The target, a transcription-repair coupling factor from Spirosoma (possibly just one domain): MFVHTVFFWLRHPESQDDHQALRAGLEGLKSITDITTAYVGTPAETRRPVIDHSYDFALTLVFADKAAHDAYQVHPGHLAFVDKCSHLWERVQIYDAVS

The starting binder, a nanobody numbered sequentially along its chain: QVQLQESGGGTVQPGGSLKLSCSAAPERGVDIAFMGWFRQAPGQEREFVAGILWDSDSTYYADSVKGRFTISRDNAMNAVYLQMNSVKAEDTAVYYCAALLYITTSDRPLPALYWGQGTQVTVSS

Computed backbone of the complex, before any changes:
Amino acid sequence: MFVHTVFFWLRHPESQDDHQALRAGLEGLKSITDITTAYVGTPAETRRPVIDHSYDFALTLVFADKAAHDAYQVHPGHLAFVDKCSHLWERVQIYDAVS
Amino acid sequence: QVQLQESGGGTVQPGGSLKLSCSAAPERGVDIAFMGWFRQAPGQEREFVAGILWDSDSTYYADSVKGRFTISRDNAMNAVYLQMNSVKAEDTAVYYCAALLYITTSDRPLPALYWGQGTQVTVSS
């Protein structure tokens, strides 16, 4: 399994419109057939020193392998998402893991 | 400020060949994740043609061009090339270079997808 985890920080975290726009874009990614499992979330109600809750959205995508992940990266749906939504964020952090 | 410079378009006969070039001149701190080509014919949506992932050097092709087009890159030049062989009338389109870039600077929204101005390819006998 290849697990692609992305954290997003909005440029304007106080903007409800920007929150809604990014959520819609992230939910749209779930239709890409290379993805085995997809989750879109926001910081959970947990507060311990080791828990980073500074991000606005978390995206977790599970792929069967690296080849499926690479196909997703060039997929028109993913590229359209970046094109339409990249103005919304100021920071993105990615963690890729294999099992 | 990322600028994509496309070249190589023109008129070619069916069965002929043409080579497209695109280079990026990214600022410091810019990583290229992907470069590739899309095309748009009159009255049609822009469609993916070919792309290359910078990290793995893996290449991807639309079914309509597999076996006829070859994408390649030059890391030193930050450039991608599309060799178009055995061209057909249906290949007539404006070809756009696209680059997915990752930057850590705060003066622009990244990651972001950047587009060239487009270069016309016309296949006519």

The site spans a helical stretch of the target, including hydrophobic Val74, Leu79 and Val82 flanked by acidic Asp70 and Asp83, and continues through Trp89 into a strand. The nanobody's CDR1 and CDR2 loops sit at the Val74 end, while CDR3 reaches from Leu79 to the strand. All structures and binding changes here come from computation, not measurement.

The first mutant is Phe34→Val, in CDR1, and the short version is likely much better binding. Valine touches the target's Val74 and Leu79 just as phenylalanine does. Around it, the binder's Phe48 gains contact with target Pro76 and Leu79, and its Leu53 with Gln73, although its Tyr60 leaves Asp70. Removing the bulky ring probably lets the surfaces settle closer. This becomes the best design so far.

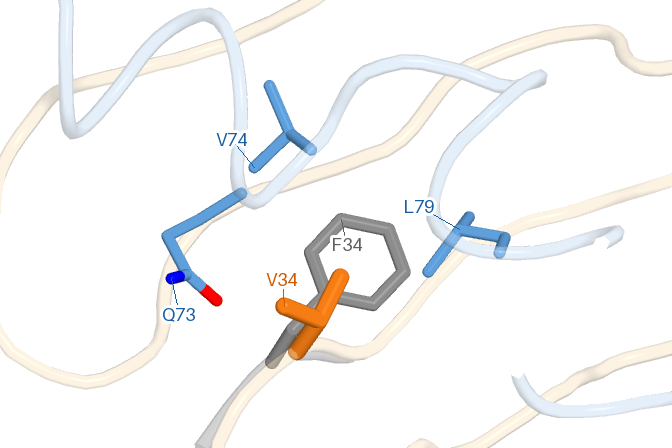
Phe34→Val beside Gln73, Val74 and Leu79, with the old side chain gray, the new one orange and target residues blue. Throughout, dashed lines are the polar contacts of just the one model drawn; the text follows the consensus of the predictions, so the two can differ.

The binder with Leu101→Val, in CDR3, should bind less avidly than the best design so far. Neither side chain makes lasting contact with the target, so the effect is presumably indirect, through loop shape. The binder's Pro111 loses its backbone hydrogen bond to target Trp89, and its Leu113 leaves Leu79. Leucine stays.

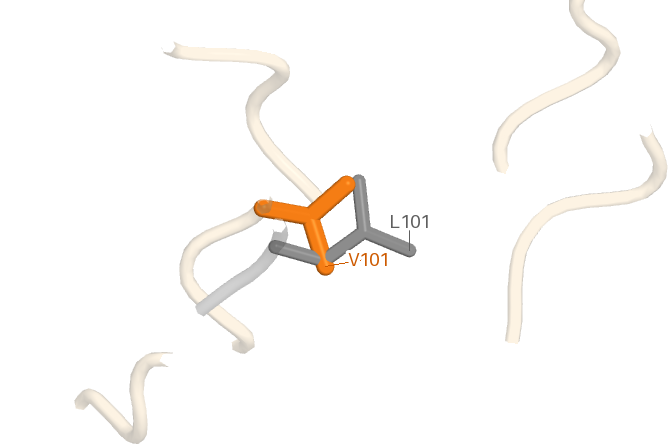
Leu101→Val, with no target residue near enough to draw.

Judged against the best design so far, the Val34→Tyr + Ser106→Tyr mutant's predicted hold is far looser. Tyr34 still meets the target's Val74 and Leu79, but the binder's Phe48, Leu53 and Ser58 all lose contacts. CDR3 position 106 stays clear of the target. The restored ring probably props the surfaces apart, though the edits are not tested separately.

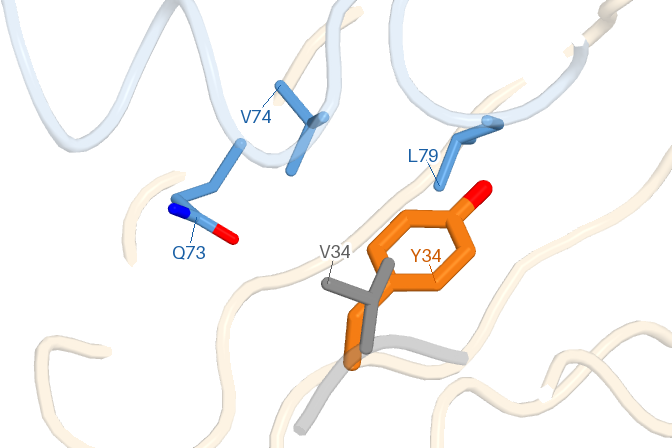
Val34→Tyr near the target's Gln73, Val74 and Leu79.

The Val34→Leu + Ala112→Asn mutant should bind much less avidly than the best design so far. Leucine extends to the target's Gln73, while Asn112, in CDR3, gives up alanine's glancing contact with Val82 and Ser86. CDR3 also loses contacts with target Leu79, Trp89 and Ile94. Either edit could be responsible.

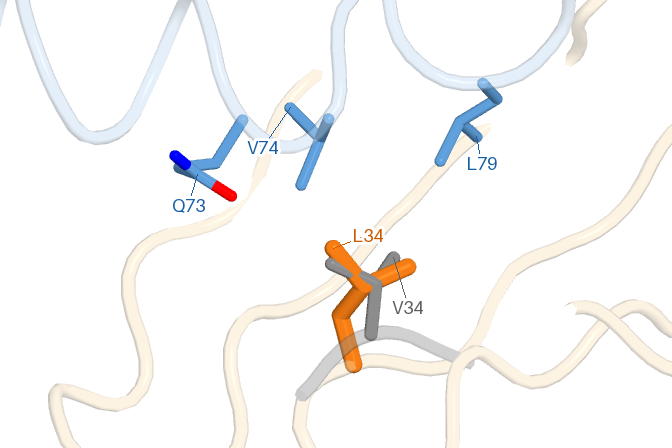
Val34→Leu near the target's Gln73, Val74 and Leu79.

The Ser106→Arg + Pro111→Ala mutant, edited twice in CDR3, is predicted to bind much like the best design so far. Arg106 finds no partner. Ala111 gives up proline's packing against the target's Trp89 and Val92 but keeps the hydrogen bond to Trp89, which needs only the backbone. Proline's ring therefore seems dispensable. Neither edit is kept.

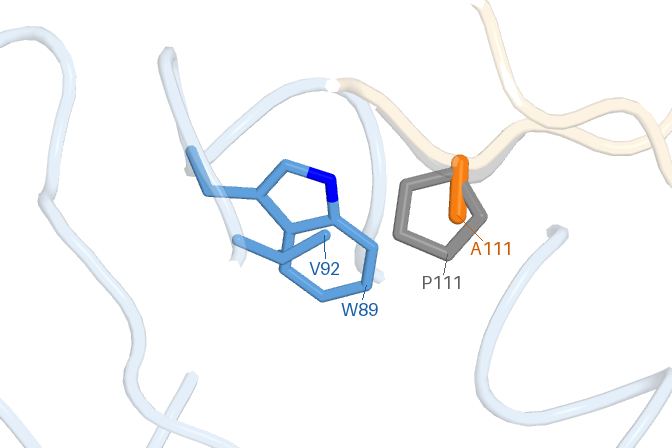
Pro111→Ala beside the target's Trp89 and Val92.

The short version for Leu100→Arg + Asp107→Trp, both in CDR3, is likely much worse binding. Leu100 normally rests on the target's Leu79 and Val82, while Asp107 only grazes its Arg11. The mutant cannot be placed reliably, so its contacts are unknown. Forcing a charge onto a hydrophobic patch is a plausible cause, but the tryptophan may contribute.

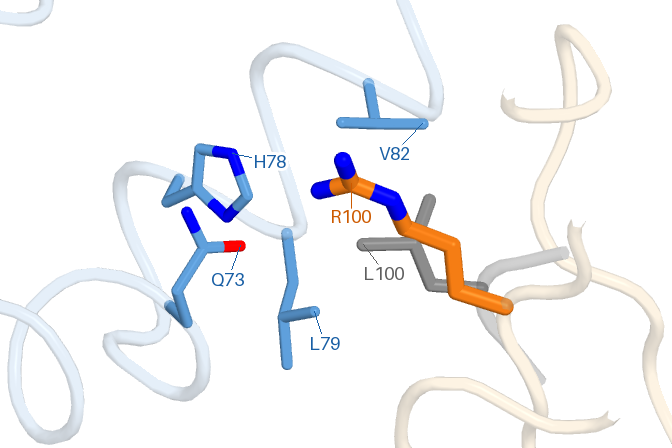
Leu100→Arg with the target's Gln73, His78, Leu79 and Val82.

The binder with Val34→Leu alone should bind far less avidly than the best design so far. Leucine again adds contact with the target's Gln73, but the binder's Leu53, Ser58 and Leu100 lose Gln73, Asp70 and Leu79, respectively. This edit thus suffices for a large predicted loss without Ala112→Asn. Even one extra carbon, with the branch moved outward, appears to crowd this spot.

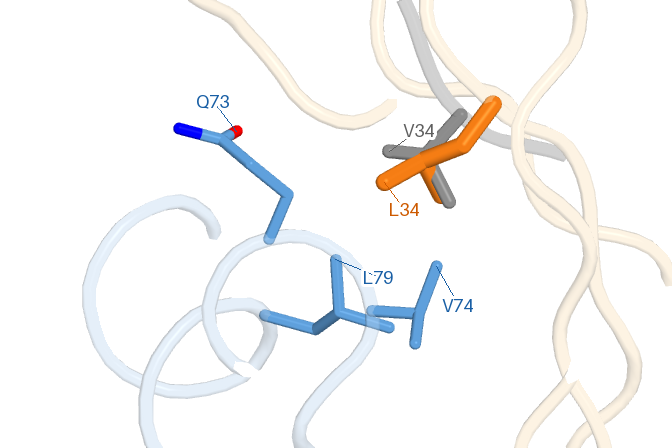
Val34→Leu on its own, beside the target's Gln73, Val74 and Leu79.

Against the best design so far, the Ser58→Asn + Tyr60→Val mutant's modelled grip is far looser. Both positions lie in CDR2. Asn58 adds a hydrogen bond to the target's Asp70. However, tyrosine covers target Val74, His75 and Pro76, whereas valine reaches only Val74. The lost coverage may outweigh the new bond, though the pairing leaves that uncertain.

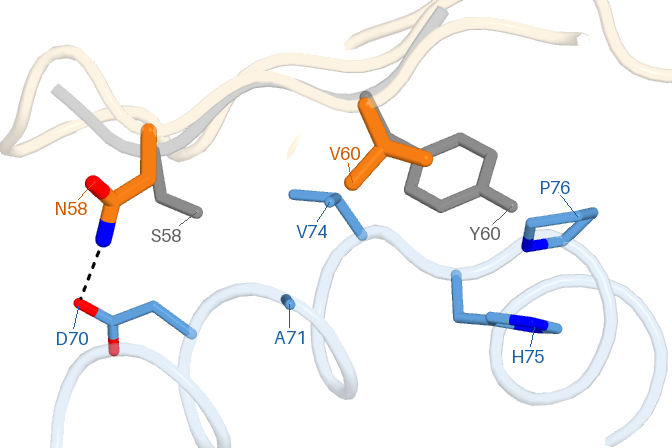
Ser58→Asn + Tyr60→Val near the target's Asp70, Val74, His75 and Pro76.

The Tyr60→Ile + Arg108→Glu mutant should bind much less avidly than the best design so far. Isoleucine likewise reaches only the target's Val74. In CDR3, Glu108 loses arginine's faint contacts with target Arg11 and Glu90. The charge reversal may matter, but the repeated loss of His75 and Pro76 suggests that position 60 needs a broad side chain.

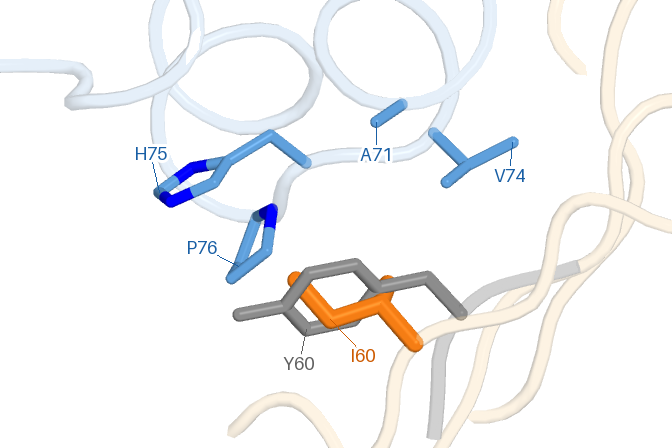
Tyr60→Ile beside the target's Val74, His75 and Pro76.

The Ser56→Trp mutant, in CDR2, is predicted to be a weaker binder than the best design so far. Serine hydrogen-bonds to the target's Asp70, whereas tryptophan leans against its Lys66. A small hydroxyl suits a carboxylate, and the new contacts, including a hydrogen bond from binder Tyr60 to target His75, apparently fail to compensate.

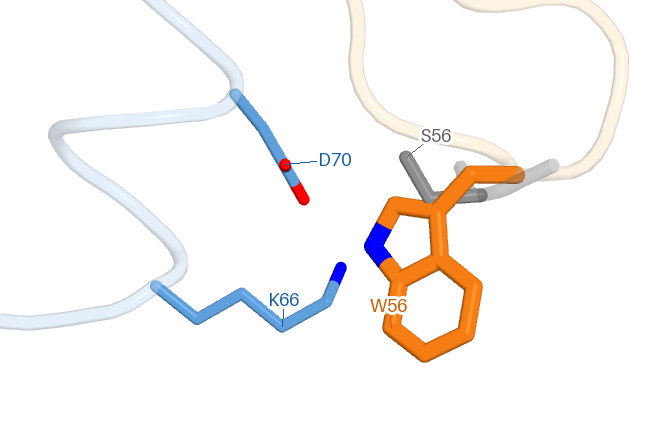
Ser56→Trp near the target's Lys66 and Asp70.

For Tyr60→Phe, the short version is likely no change in binding. Phenylalanine preserves the contacts with the target's Val74, His75 and Pro76. Alongside the valine and isoleucine mutants, this suggests that the flat ring matters and its hydroxyl is optional. The best design so far keeps tyrosine.

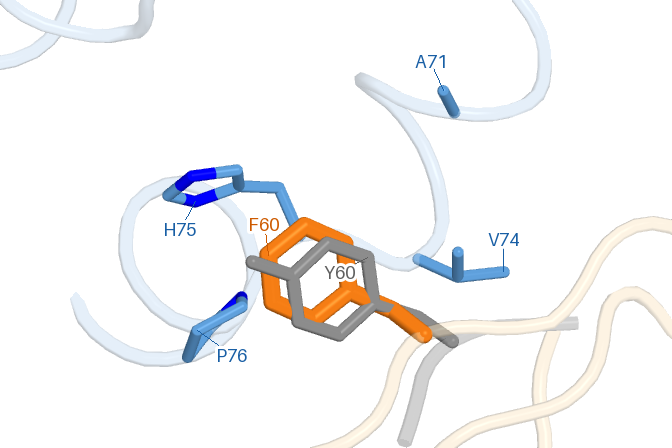
Tyr60→Phe beside the target's Val74, His75 and Pro76.

The binder with Val34→Thr + Gly51→Asp should bind about as avidly as the best design so far. Threonine, shaped like valine but polar, only brushes the target's Gln73 and Val74, while Asp51 in CDR2 contacts Val74 more fully than glycine does. The edits may offset each other, or both may be tolerated. Neither is carried forward.

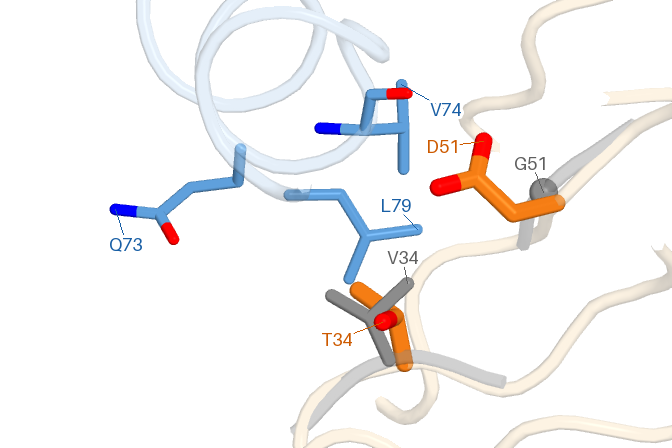
Val34→Thr + Gly51→Asp near the target's Gln73, Val74 and Leu79.

Compared with the best design so far, the Ser56→Asp + Leu100→Tyr mutant's predicted hold is far looser. No trustworthy bound arrangement emerges, so any explanation rests on the old contacts. Aspartate could repel the target's Asp70, serine's former partner, and tyrosine could be too bulky against its Leu79 and Val82. Either might suffice.

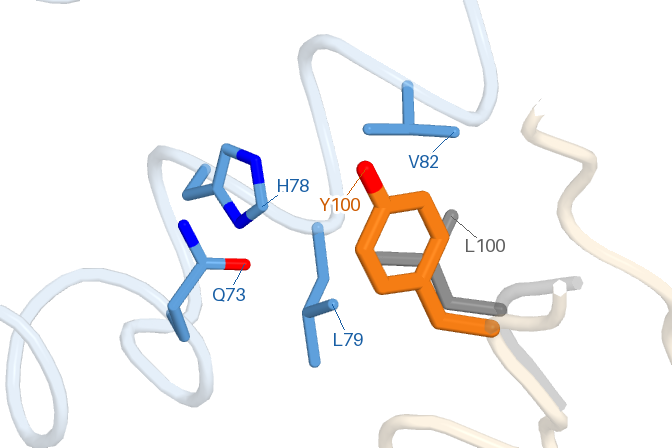
Leu100→Tyr with the target's Gln73, His78, Leu79 and Val82.

The Leu110→Ile mutant, in CDR3, should bind much as the best design so far does. Leucine's backbone hydrogen bond to the target's Trp89 gives way to isoleucine lying against Glu90. The exchange appears roughly even, and leucine stays.

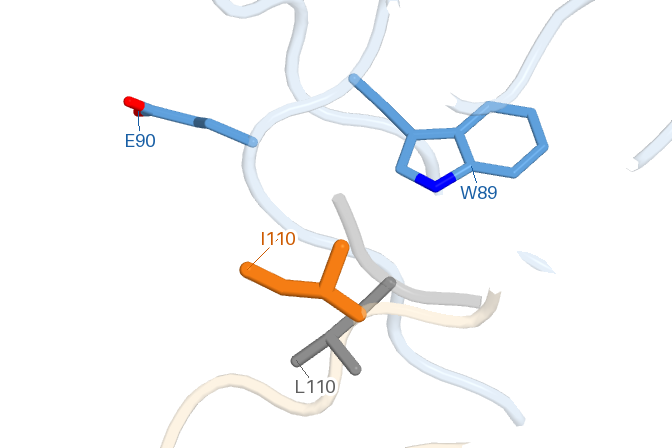
Leu110→Ile beside the target's Trp89 and Glu90.

The Pro109→Phe + Pro111→Ile mutant is predicted to be a stronger binder than the best design so far. Pro109 touches the target's Ser86, whereas Phe109 lies against Gln93 and forms a backbone-to-backbone hydrogen bond with Val92. Replacing proline frees a backbone NH and loosens the loop's geometry, which may allow this pairing with the strand. Ile111 keeps the bond to target Trp89 and nestles against Val82 and Val92, while the binder's Arg108 gains a salt bridge to Glu90. The edits share the credit, and both enter the best design so far.

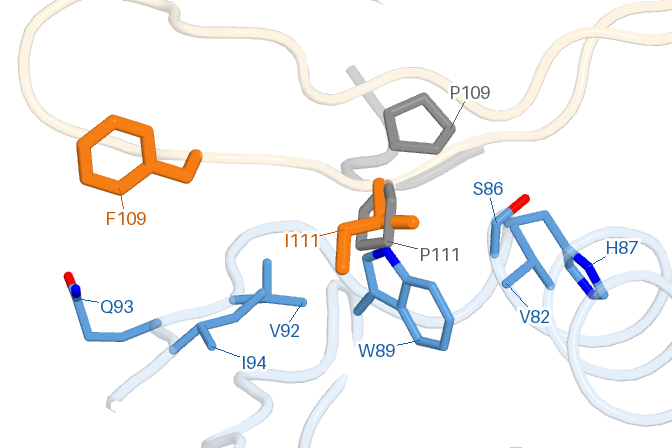
Pro109→Phe + Pro111→Ile with the target's Val82, Ser86, Trp89, Val92 and Gln93.

The short version for Ala33→Val + Thr105→Ile is likely better binding. Val33, in CDR1, just grazes the target's Gln73, and CDR3 position 105 remains out of steady contact. The binder's Tyr102 gains a hydrogen bond to Gln73, but its Arg108 approaches the target's like-charged Arg91. These contacts do not clearly explain the gain. Both edits are kept.

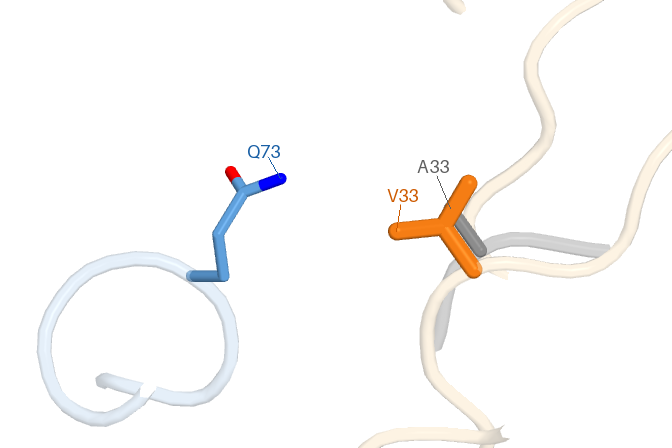
Ala33→Val beside the target's Gln73.

The best design overall carries Ala33→Val + Phe34→Val + Thr105→Ile + Pro109→Phe + Pro111→Ile. Its interface is modelled with confidence, and it is predicted to bind far better than the start.

Its sequence: QVQLQESGGGTVQPGGSLKLSCSAAPERGVDIVVMGWFRQAPGQEREFVAGILWDSDSTYYADSVKGRFTISRDNAMNAVYLQMNSVKAEDTAVYYCAALLYITISDRFLIALYWGQGTQVTVSS

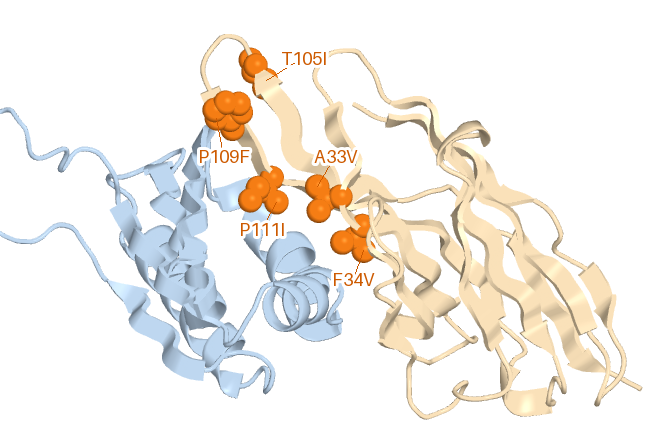
The final complex, with the target pale blue, the binder pale orange and side chains that differ from the start as orange spheres.

The predictions favor a binder that fits closely over the target's Val74, Leu79 and Val82. That means a small, beta-branched residue at binder position 34, an aromatic ring at 60 spanning target Val74 to Pro76, and leucine at 100, supported by framework Phe38 and Phe48. At the acidic edges, they favor hydrogen-bonding partners: the binder's Ser56 for Asp70, and its Trp115, retained throughout, for Asp83. Along the target's strand, they favor Phe109 and Ile111 together, combining hydrophobic contact with backbone bonds to Val92 and Trp89.

They disfavor leucine or aromatic rings at binder position 34, tryptophan at 56 and valine at 101. Less certainly, since these come only in paired edits, they warn against valine or isoleucine at 60, arginine or tyrosine at 100, and aspartate at 56.